Interviewer: The target is the ribonuclease P protein component: MVLTPLTGAARFESAMAVRPIARSAHFMVHHLATTKLSTGHKPSLTSSGAVDESVDNSVDDSPEMNLLRLGLVVPKRHARRSVTRTQVKVQIRAGIRRHLDQLVSGDWVVRLRAPLDRKLFPSARSEALAALLHAEIDALLGDAARRARRALVPAVPVGSS

The starting binder is: DLERRVYVELDGRPVTFTLRFRRRRGRYTVTAVSDYVDSDDIAGIMGGRRSYPSLEEAERAAARDFEDFLRFARRYRR

Backbone model:
């Protein structure tokens, strides 16, 4: 499984239009599975003459069946300090890496949905916050992985066509 | 001017976005800054770094991408 950034407002919107697959006290997780017809995503019509200079460099040709694109939404109103927002993003990415073997390919969006409690992080911001995030994210992603795998399997057995 | 400000309501609060257009080597790029999310997060949502042959094309693309971003942000404002 190859982890890459999710880019593009249309891709974020498509993933977020699906009901959240899992949630926790502080996070919401959305997943849009890879379609059967590989790149069945509507290619955003780039305007005439637009050049995509950086994002599609090396992984554009990777098989989508082995690709996990991760988008993060960390609103400033839920984490006012930039060091807190950075820690949240680091912990989400680390959690995704821990669960890569269990996660389904496709577009994943993880969103901070509630304010982080200042009483828990008054001075030792990295250690206490890191412990809380590690445990919450680990449980959340384990749940999300199980639910995403269950959603790929139809209620009745699928015969070969 | 190479800046364009947008005021919107997200999660019941006013939020300001500033779209900045830069010319480099005859092409134009756009970035966004806000008090909603970090600029790197907006850049990812707006399709990363793209360049356009004219300012008019850059503004049109940014307007489309920014409207998509706002629709996304409004959907999950709670």
């Amino acid at each position: 499984m190859v982890l890459t950034p999710l880019t593009g407002a249309a891709r974020f919107e498509s993933a977020m239009a699906v009901r959240p697959i899992a949630r926790s006290a502080h996070f919401m997780v959305h997943h849009l599975a890879t379609t059967k017809l590989s790149t069945g995503h509507k290619p955003s019509l780039t305007s005439s003459g637009a050049v995509d200079e950086s994002v599609d460099n090396s992984v554009d040709d990777s098989p989508e069946m082995n690709l996990l694109r991760l988008g993060l939404v960390v609103p400033k109103r839920h984490a006012r300090r930039s060091v807190t927002r950075t820690q949240v993003k680091v912990q989400i990415r680390a959690g995704i890496r821990r669960h890569l073997d269990q996660l389904v390919s496709g577009d994943w969006v993880v969103r901070l949905r509630a304010p982080l409690d200042r009483k828990l992080f008054p001075s030792a911001r990295s250690e206490a916050l890191a412990a809380l995030l590690h445990a919450e994210i680990d449980a959340l992603l384990g749940d999300a992985a199980r639910r995403a795998r269950r959603a790929l399997v139809p209620a009745v057995p699928v015969g070969s066509s | 001017d190479l800046e364009r400000r947008v005021y919107v309501e997200l999660d019941g609060r006013p939020v300001t976005f500033t779209l900045r257009f830069r010319r480099r080597r005859g092409r134009y790029t756009v970035t966004a800054v806000s008090d909603y999310v970090d600029s790197d997060d907006i850049a990812g949502i707006m399709g990363g770094r793209r360049s356009y042959p004219s300012l008019e094309e850059a503004e049109r693309a940014a307007a489309r991408d920014f409207e998509d971003f706002l629709r996304f942000a409004r959907r999950y404002r709670r």

Designer: All the structures and binding effects we discuss are computed, not measured.

Interviewer: Will G48N with Y76I let the binder engage the target more strongly?

Designer: No, less strongly, by prediction. In the starting design, our template, loop residue G48 makes no lasting contact. Binder Y76, on helix 2, rests against target M16 and R111 and hydrogen-bonds to the M16 backbone. Isoleucine lacks tyrosine's reach and hydroxyl, but the mutant has no reliable placement, and the two mutations cannot be judged separately.

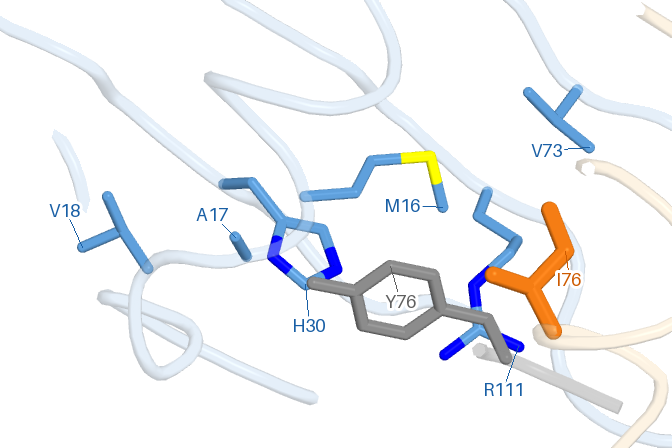
Y76I near target M16, V73 and R111, with the old side chain gray, the new one orange and target residues blue. Each close-up shows one of several predicted models, with close polar atoms joined by dashes; some don't hold up in repeat predictions, and the text doesn't count them.

Interviewer: Predict the consequence of D38Y for target engagement.

Designer: Probably weaker engagement. Binder D38 sits in a loop and forms salt bridges with target R85 and K89. With tyrosine there, no clear binding mode emerges, plausibly because a bulky neutral ring cannot pair with those positive charges as a carboxylate does.

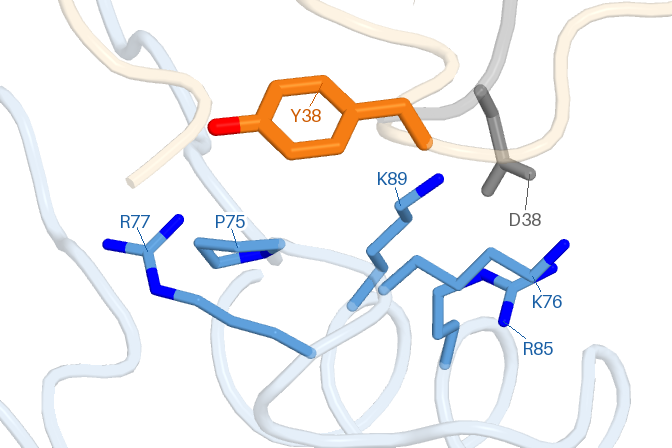
D38Y with target K76, R85 and K89.

Interviewer: Does the I45A mutant outperform the template at binding?

Designer: No, it is predicted to underperform. Binder I45, on helix 1, nestles against target A9 and F12 and shares a backbone hydrogen bond with A9. The mutant's position is uncertain. Alanine could still make that bond, so the likely loss is nonpolar bulk.

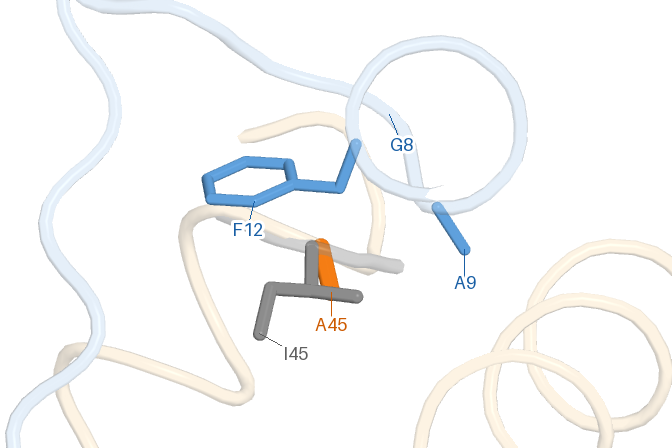
I45A beside target G8, A9 and F12.

Interviewer: Is binding better after D35L, or not?

Designer: Not better; it is predicted to be worse. Binder loop residue D35 only grazes target K76, yet the leucine mutant finds no convincing fit. So light a contact does not explain the loss.

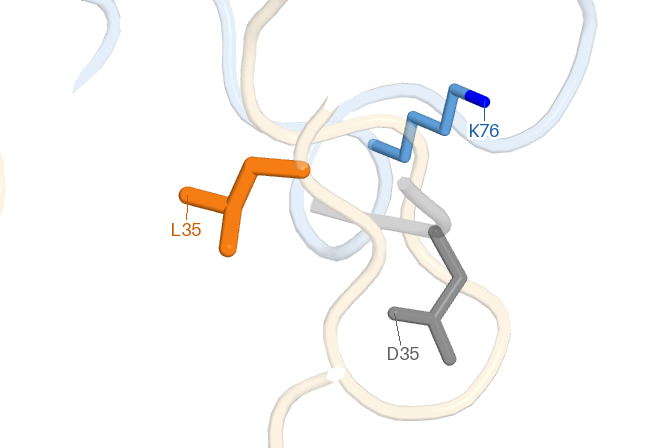
D35L near target K76, with the mutant laid onto the template's pose.

Interviewer: Does F69E represent an improvement in binding?

Designer: No, a predicted regression. Binder F69, on helix 2, just brushes target A9, and the mutant cannot be placed reliably. The ring may support the binder's own fold, where a charge would be costly.

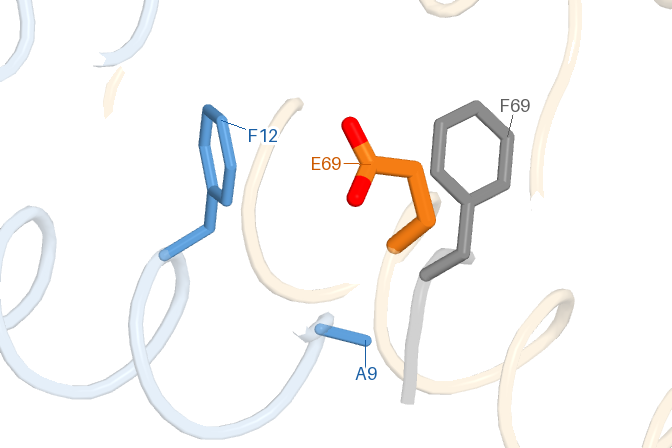
F69E near target A9 and F12, with the mutant laid onto the template's pose.

Interviewer: Do S34N and F72L together improve complementarity at the interface?

Designer: No, modelled binding worsens. Binder S34, on strand 3, hydrogen-bonds through its backbone to target K76, while binder F72, on helix 2, lies against target F12, M16 and V73. The mutant has no well-defined pose. Leucine may cover that nonpolar patch less fully, though either mutation could be responsible.

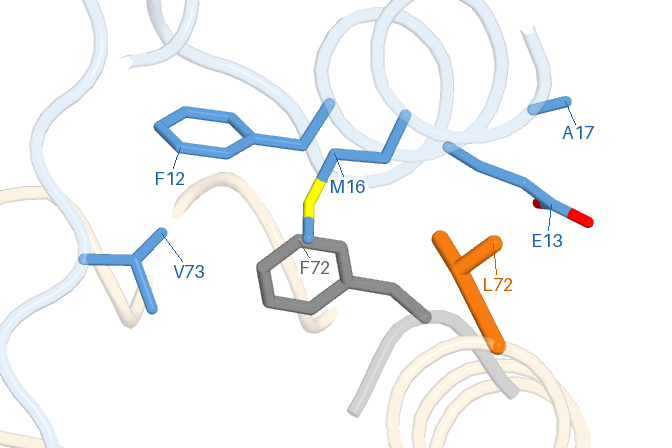
F72L among target F12, E13, M16 and V73.

Interviewer: Will D40E with G44A let the binder engage the target more strongly?

Designer: Yes, far more strongly, by prediction. Both are on helix 1. Binder D40 has no consistent partner, whereas the longer E40 reaches target K89 for a salt bridge. Binder A44 keeps glycine's backbone hydrogen bond with target G8 and adds contact with target F12; alanine also generally favors a helix. Nearby, binder D41 gains a hydrogen bond to the backbone of target V74. The credit belongs to the pair, and this mutant becomes the template.

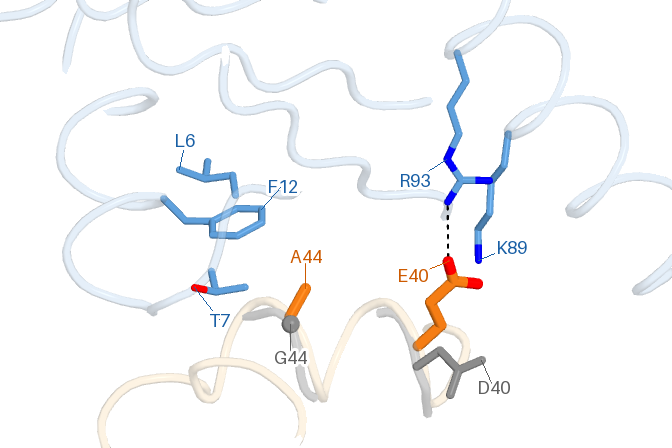
G44A and D40E with target F12, K89 and R93.

Interviewer: What consequence do you predict for R71H?

Designer: Probably no change in engagement. On binder helix 2, arginine's salt bridge with target E13 gives way to a hydrogen bond from histidine. Either polar contact seems to serve, and the template keeps R71.

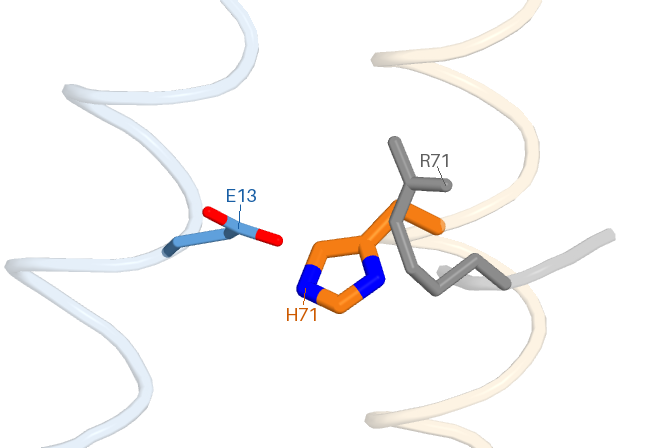
R71H beside target E13.

Interviewer: Does the D41H mutant outperform the template?

Designer: No, it is predicted to underperform by a wide margin. Binder D41 links to both target K89, by a salt bridge, and the backbone of target V74. The mutant has no dependable placement, perhaps because histidine is larger and lacks the negative charge.

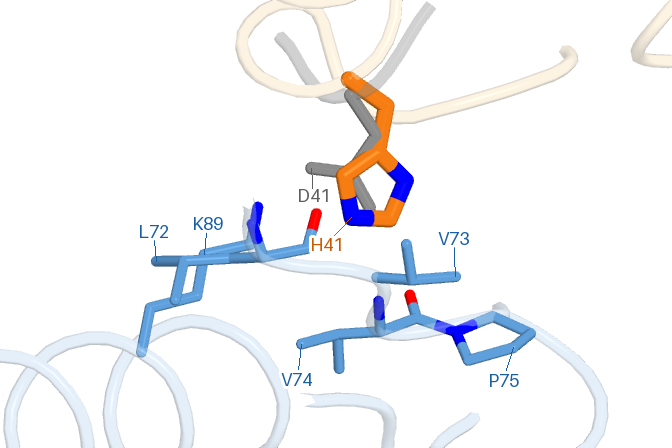
D41H with target L72, V74 and K89.

Interviewer: Is binding better after F72D, or not?

Designer: It is predicted to be far worse. In this template, binder F72 presses against target F12, E13 and M16; with aspartate, the complex is poorly defined. The mutation probably both strips away nonpolar contact and sets a negative charge near target E13.

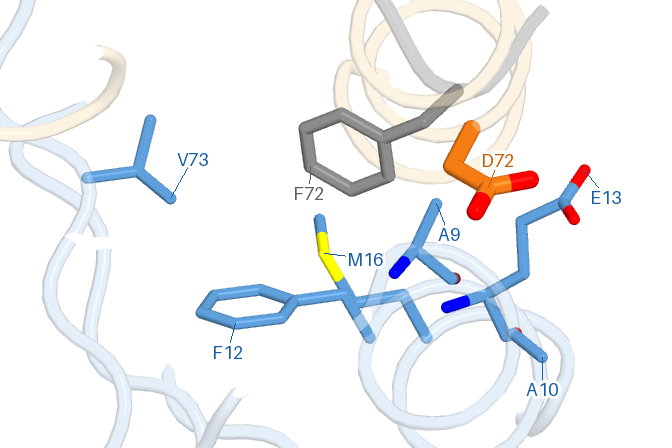
F72D near target F12, E13 and M16, with the mutant laid onto the template's pose.

Interviewer: Does D35Q represent an improvement in binding?

Designer: No, a large predicted regression, with no clear pose. Polar glutamine and nonpolar leucine both lose at binder position 35, so aspartate's charge or its influence on the loop's shape may matter. Its faint contact with target K76 cannot settle which.

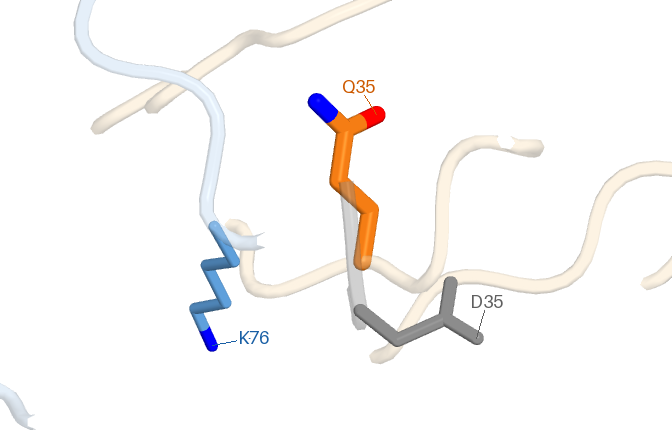
D35Q near target K76, with the mutant laid onto the template's pose.

Interviewer: Does I45R improve complementarity at the interface?

Designer: No, computed binding worsens sharply. Binder I45 fits against target A9 and F12, while the arginine mutant finds no settled position. Together with I45A, this suggests that the site needs a side chain both substantial and nonpolar.

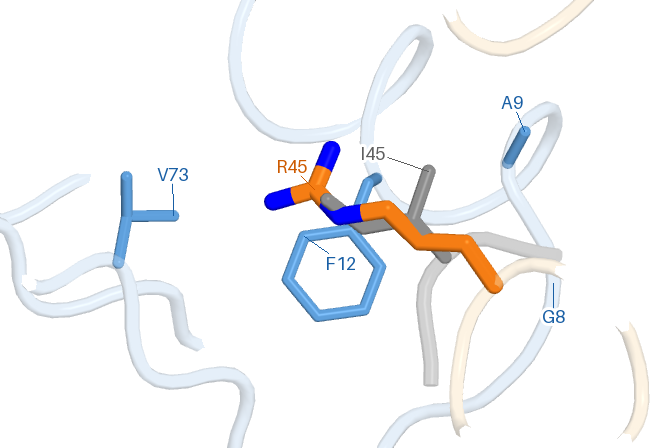
I45R with target A9, F12 and V73.

Interviewer: Will G47Q let the binder engage the target more strongly?

Designer: No, less strongly, according to the prediction. Glycine and glutamine alike only skim target T7 and G8 from this binder loop, though binder D41 loses its hydrogen bond to target V74. The local contacts offer no explanation; the loop may need glycine's backbone freedom.

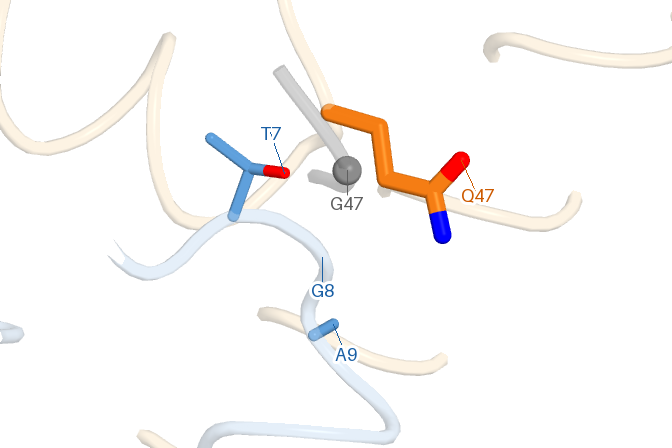
G47Q near target T7 and G8, with the template laid onto the new pose.

Interviewer: Predict the consequence of R13D.

Designer: Probably weaker engagement. Binder R13, on strand 2, lies near the similarly charged target R77. Aspartate removes that pairing but finds no partner of its own. Elsewhere, binder D41 loses its bond to target V74, and binder A44 its contact with target F12, so the cost may be indirect.

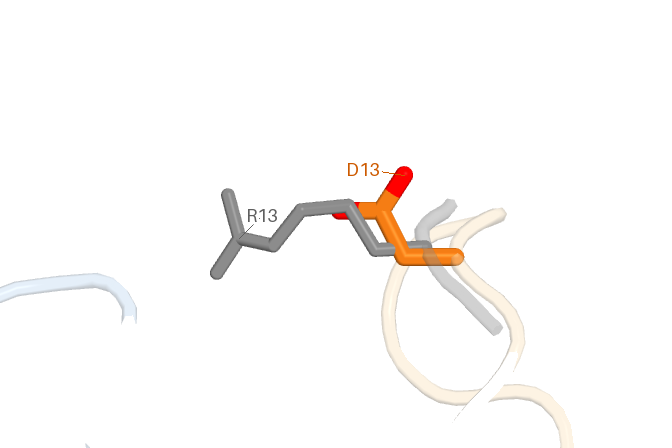
R13D, with the template laid onto the new pose and no target residue close enough to draw.

Interviewer: Does the binder's R77M mutant outperform the template?

Designer: Yes, it is predicted to. Binder R77, at the end of helix 2, makes a backbone hydrogen bond to the target's own R77. Methionine instead settles against target V73, plausibly extending the nonpolar interface. The gain comes even though binder D41 loses its bond to target V74, so that bond appears dispensable. R77M joins the template.

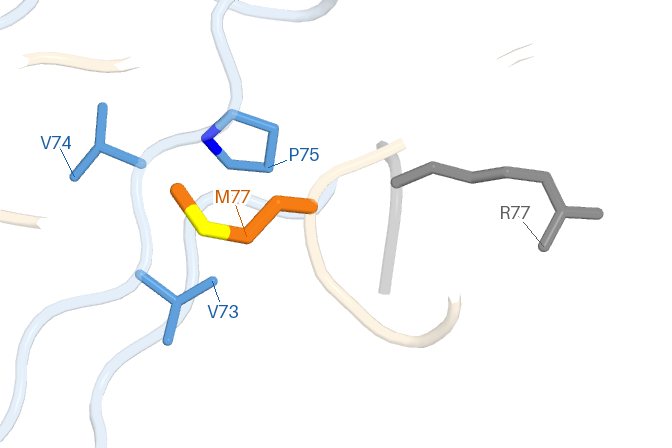
R77M near target V73, V74 and P75, with the previous template laid onto the new pose.

Interviewer: Is binding better after D38N with R49K, or not?

Designer: Not better; the prediction is worse, and the binder shifts on the target. Binder N38 still lies against target R85 but loses aspartate's salt bridges to R85 and K89. Binder loop residue R49 has no stable contact in the template, and lysine only grazes target S47. The lost charge is the likelier cause, consistent with D38Y, though this pair does not isolate it.

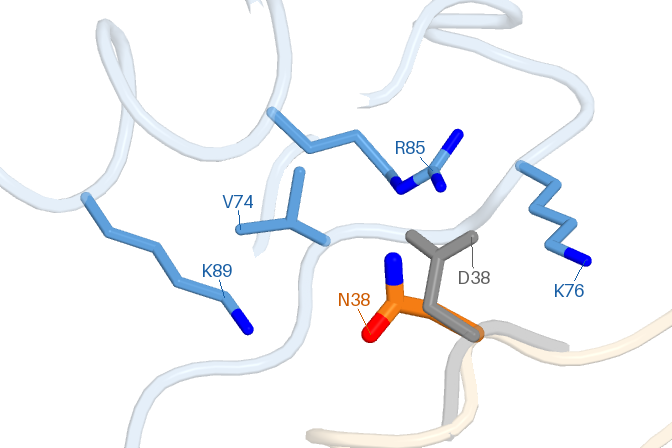
D38N near target R85 and K89, with the template laid onto the new pose.

Interviewer: Does R49E represent an improvement in binding?

Designer: No; predicted binding is neither better nor worse. Neither side chain holds a contact with the target, which is probably why even a charge reversal is tolerated. The template keeps R49.

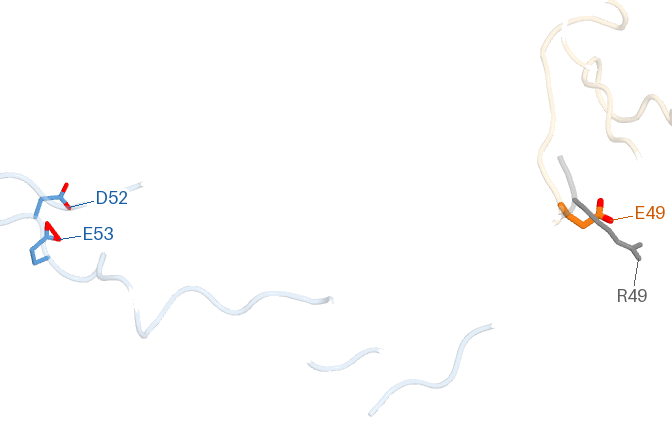
R49E with target D52 and E53.

Interviewer: Do D41S and R50F together improve complementarity?

Designer: No, modelled binding worsens. Binder D41's salt bridge with target K89 is replaced by a glancing contact between serine and target L72. Binder loop position 50 has no regular partner before or after. Given D41H, losing the carboxylate is the natural suspect, but R50F may contribute.

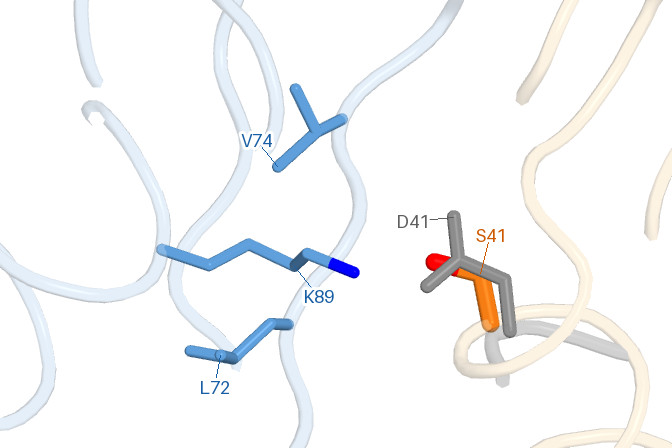
D41S with target L72, V74 and K89.

Interviewer: Will A73Y let the binder engage the target more strongly?

Designer: Yes, far more strongly, by prediction. Binder A73, on helix 2, makes no lasting contact, and tyrosine itself only brushes target K76. However, binder Y36 now lies against K76 and bonds to it through its backbone, and binder M77 gains a backbone-to-backbone hydrogen bond with K76, while binder F72 loses contact with target V73. The new ring may help organize the binder around that lysine. A73Y is carried forward.

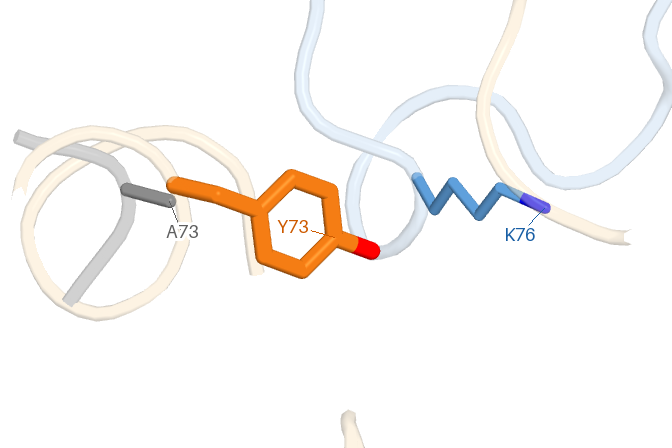
A73Y beside target K76.

Interviewer: Which design ranks best overall?

Designer: The one carrying D40E, G44A, A73Y and R77M. Its predicted binding is far better than the starting design's, and its interface is modelled with confidence. Its sequence is: DLERRVYVELDGRPVTFTLRFRRRRGRYTVTAVSDYVDSEDIAAIMGGRRSYPSLEEAERAAARDFEDFLRFYRRYMR

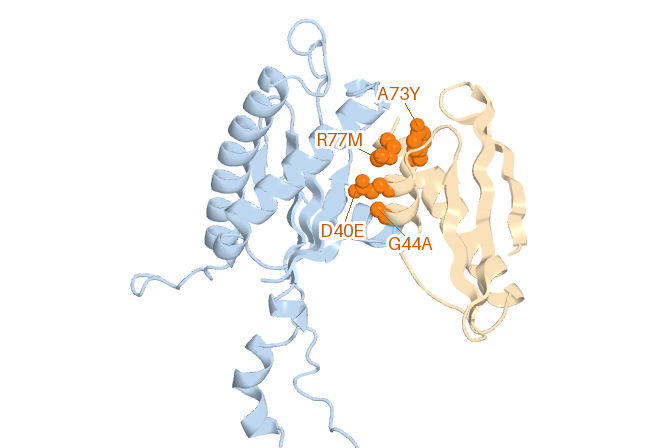
The whole final complex, with the target pale blue, the binder pale orange and side chains that differ from the start as orange spheres.

Interviewer: What does this target want from a binder?

Designer: The predictions favor nonpolar cover for the target helix bearing A9, F12 and M16. On the binder, that means alanine at 44, a bulky aliphatic side chain at 45, and aromatic rings at 72 and 76, with backbone hydrogen bonds from 44 and 45 to target G8 and A9. They also favor acids facing the target's basic patch: in the best design, binder D38 pairs with target R85 and K89, binder D41 with K89, and binder E40 now with target R93. The evidence for binder positions 40, 44 and 76 comes only from paired mutations.

Around target V73 and K76, the predictions favor methionine at binder position 77 and tyrosine at 73, with binder Y36 against the lysine. They disfavor shrinking or charging the nonpolar anchors, removing the acids at binder 38 and 41, and the substitutions tried at binder R13, D35, G47 and F69, which seem to matter despite little direct contact. Binder positions 49 and 71 appear to leave more room for change.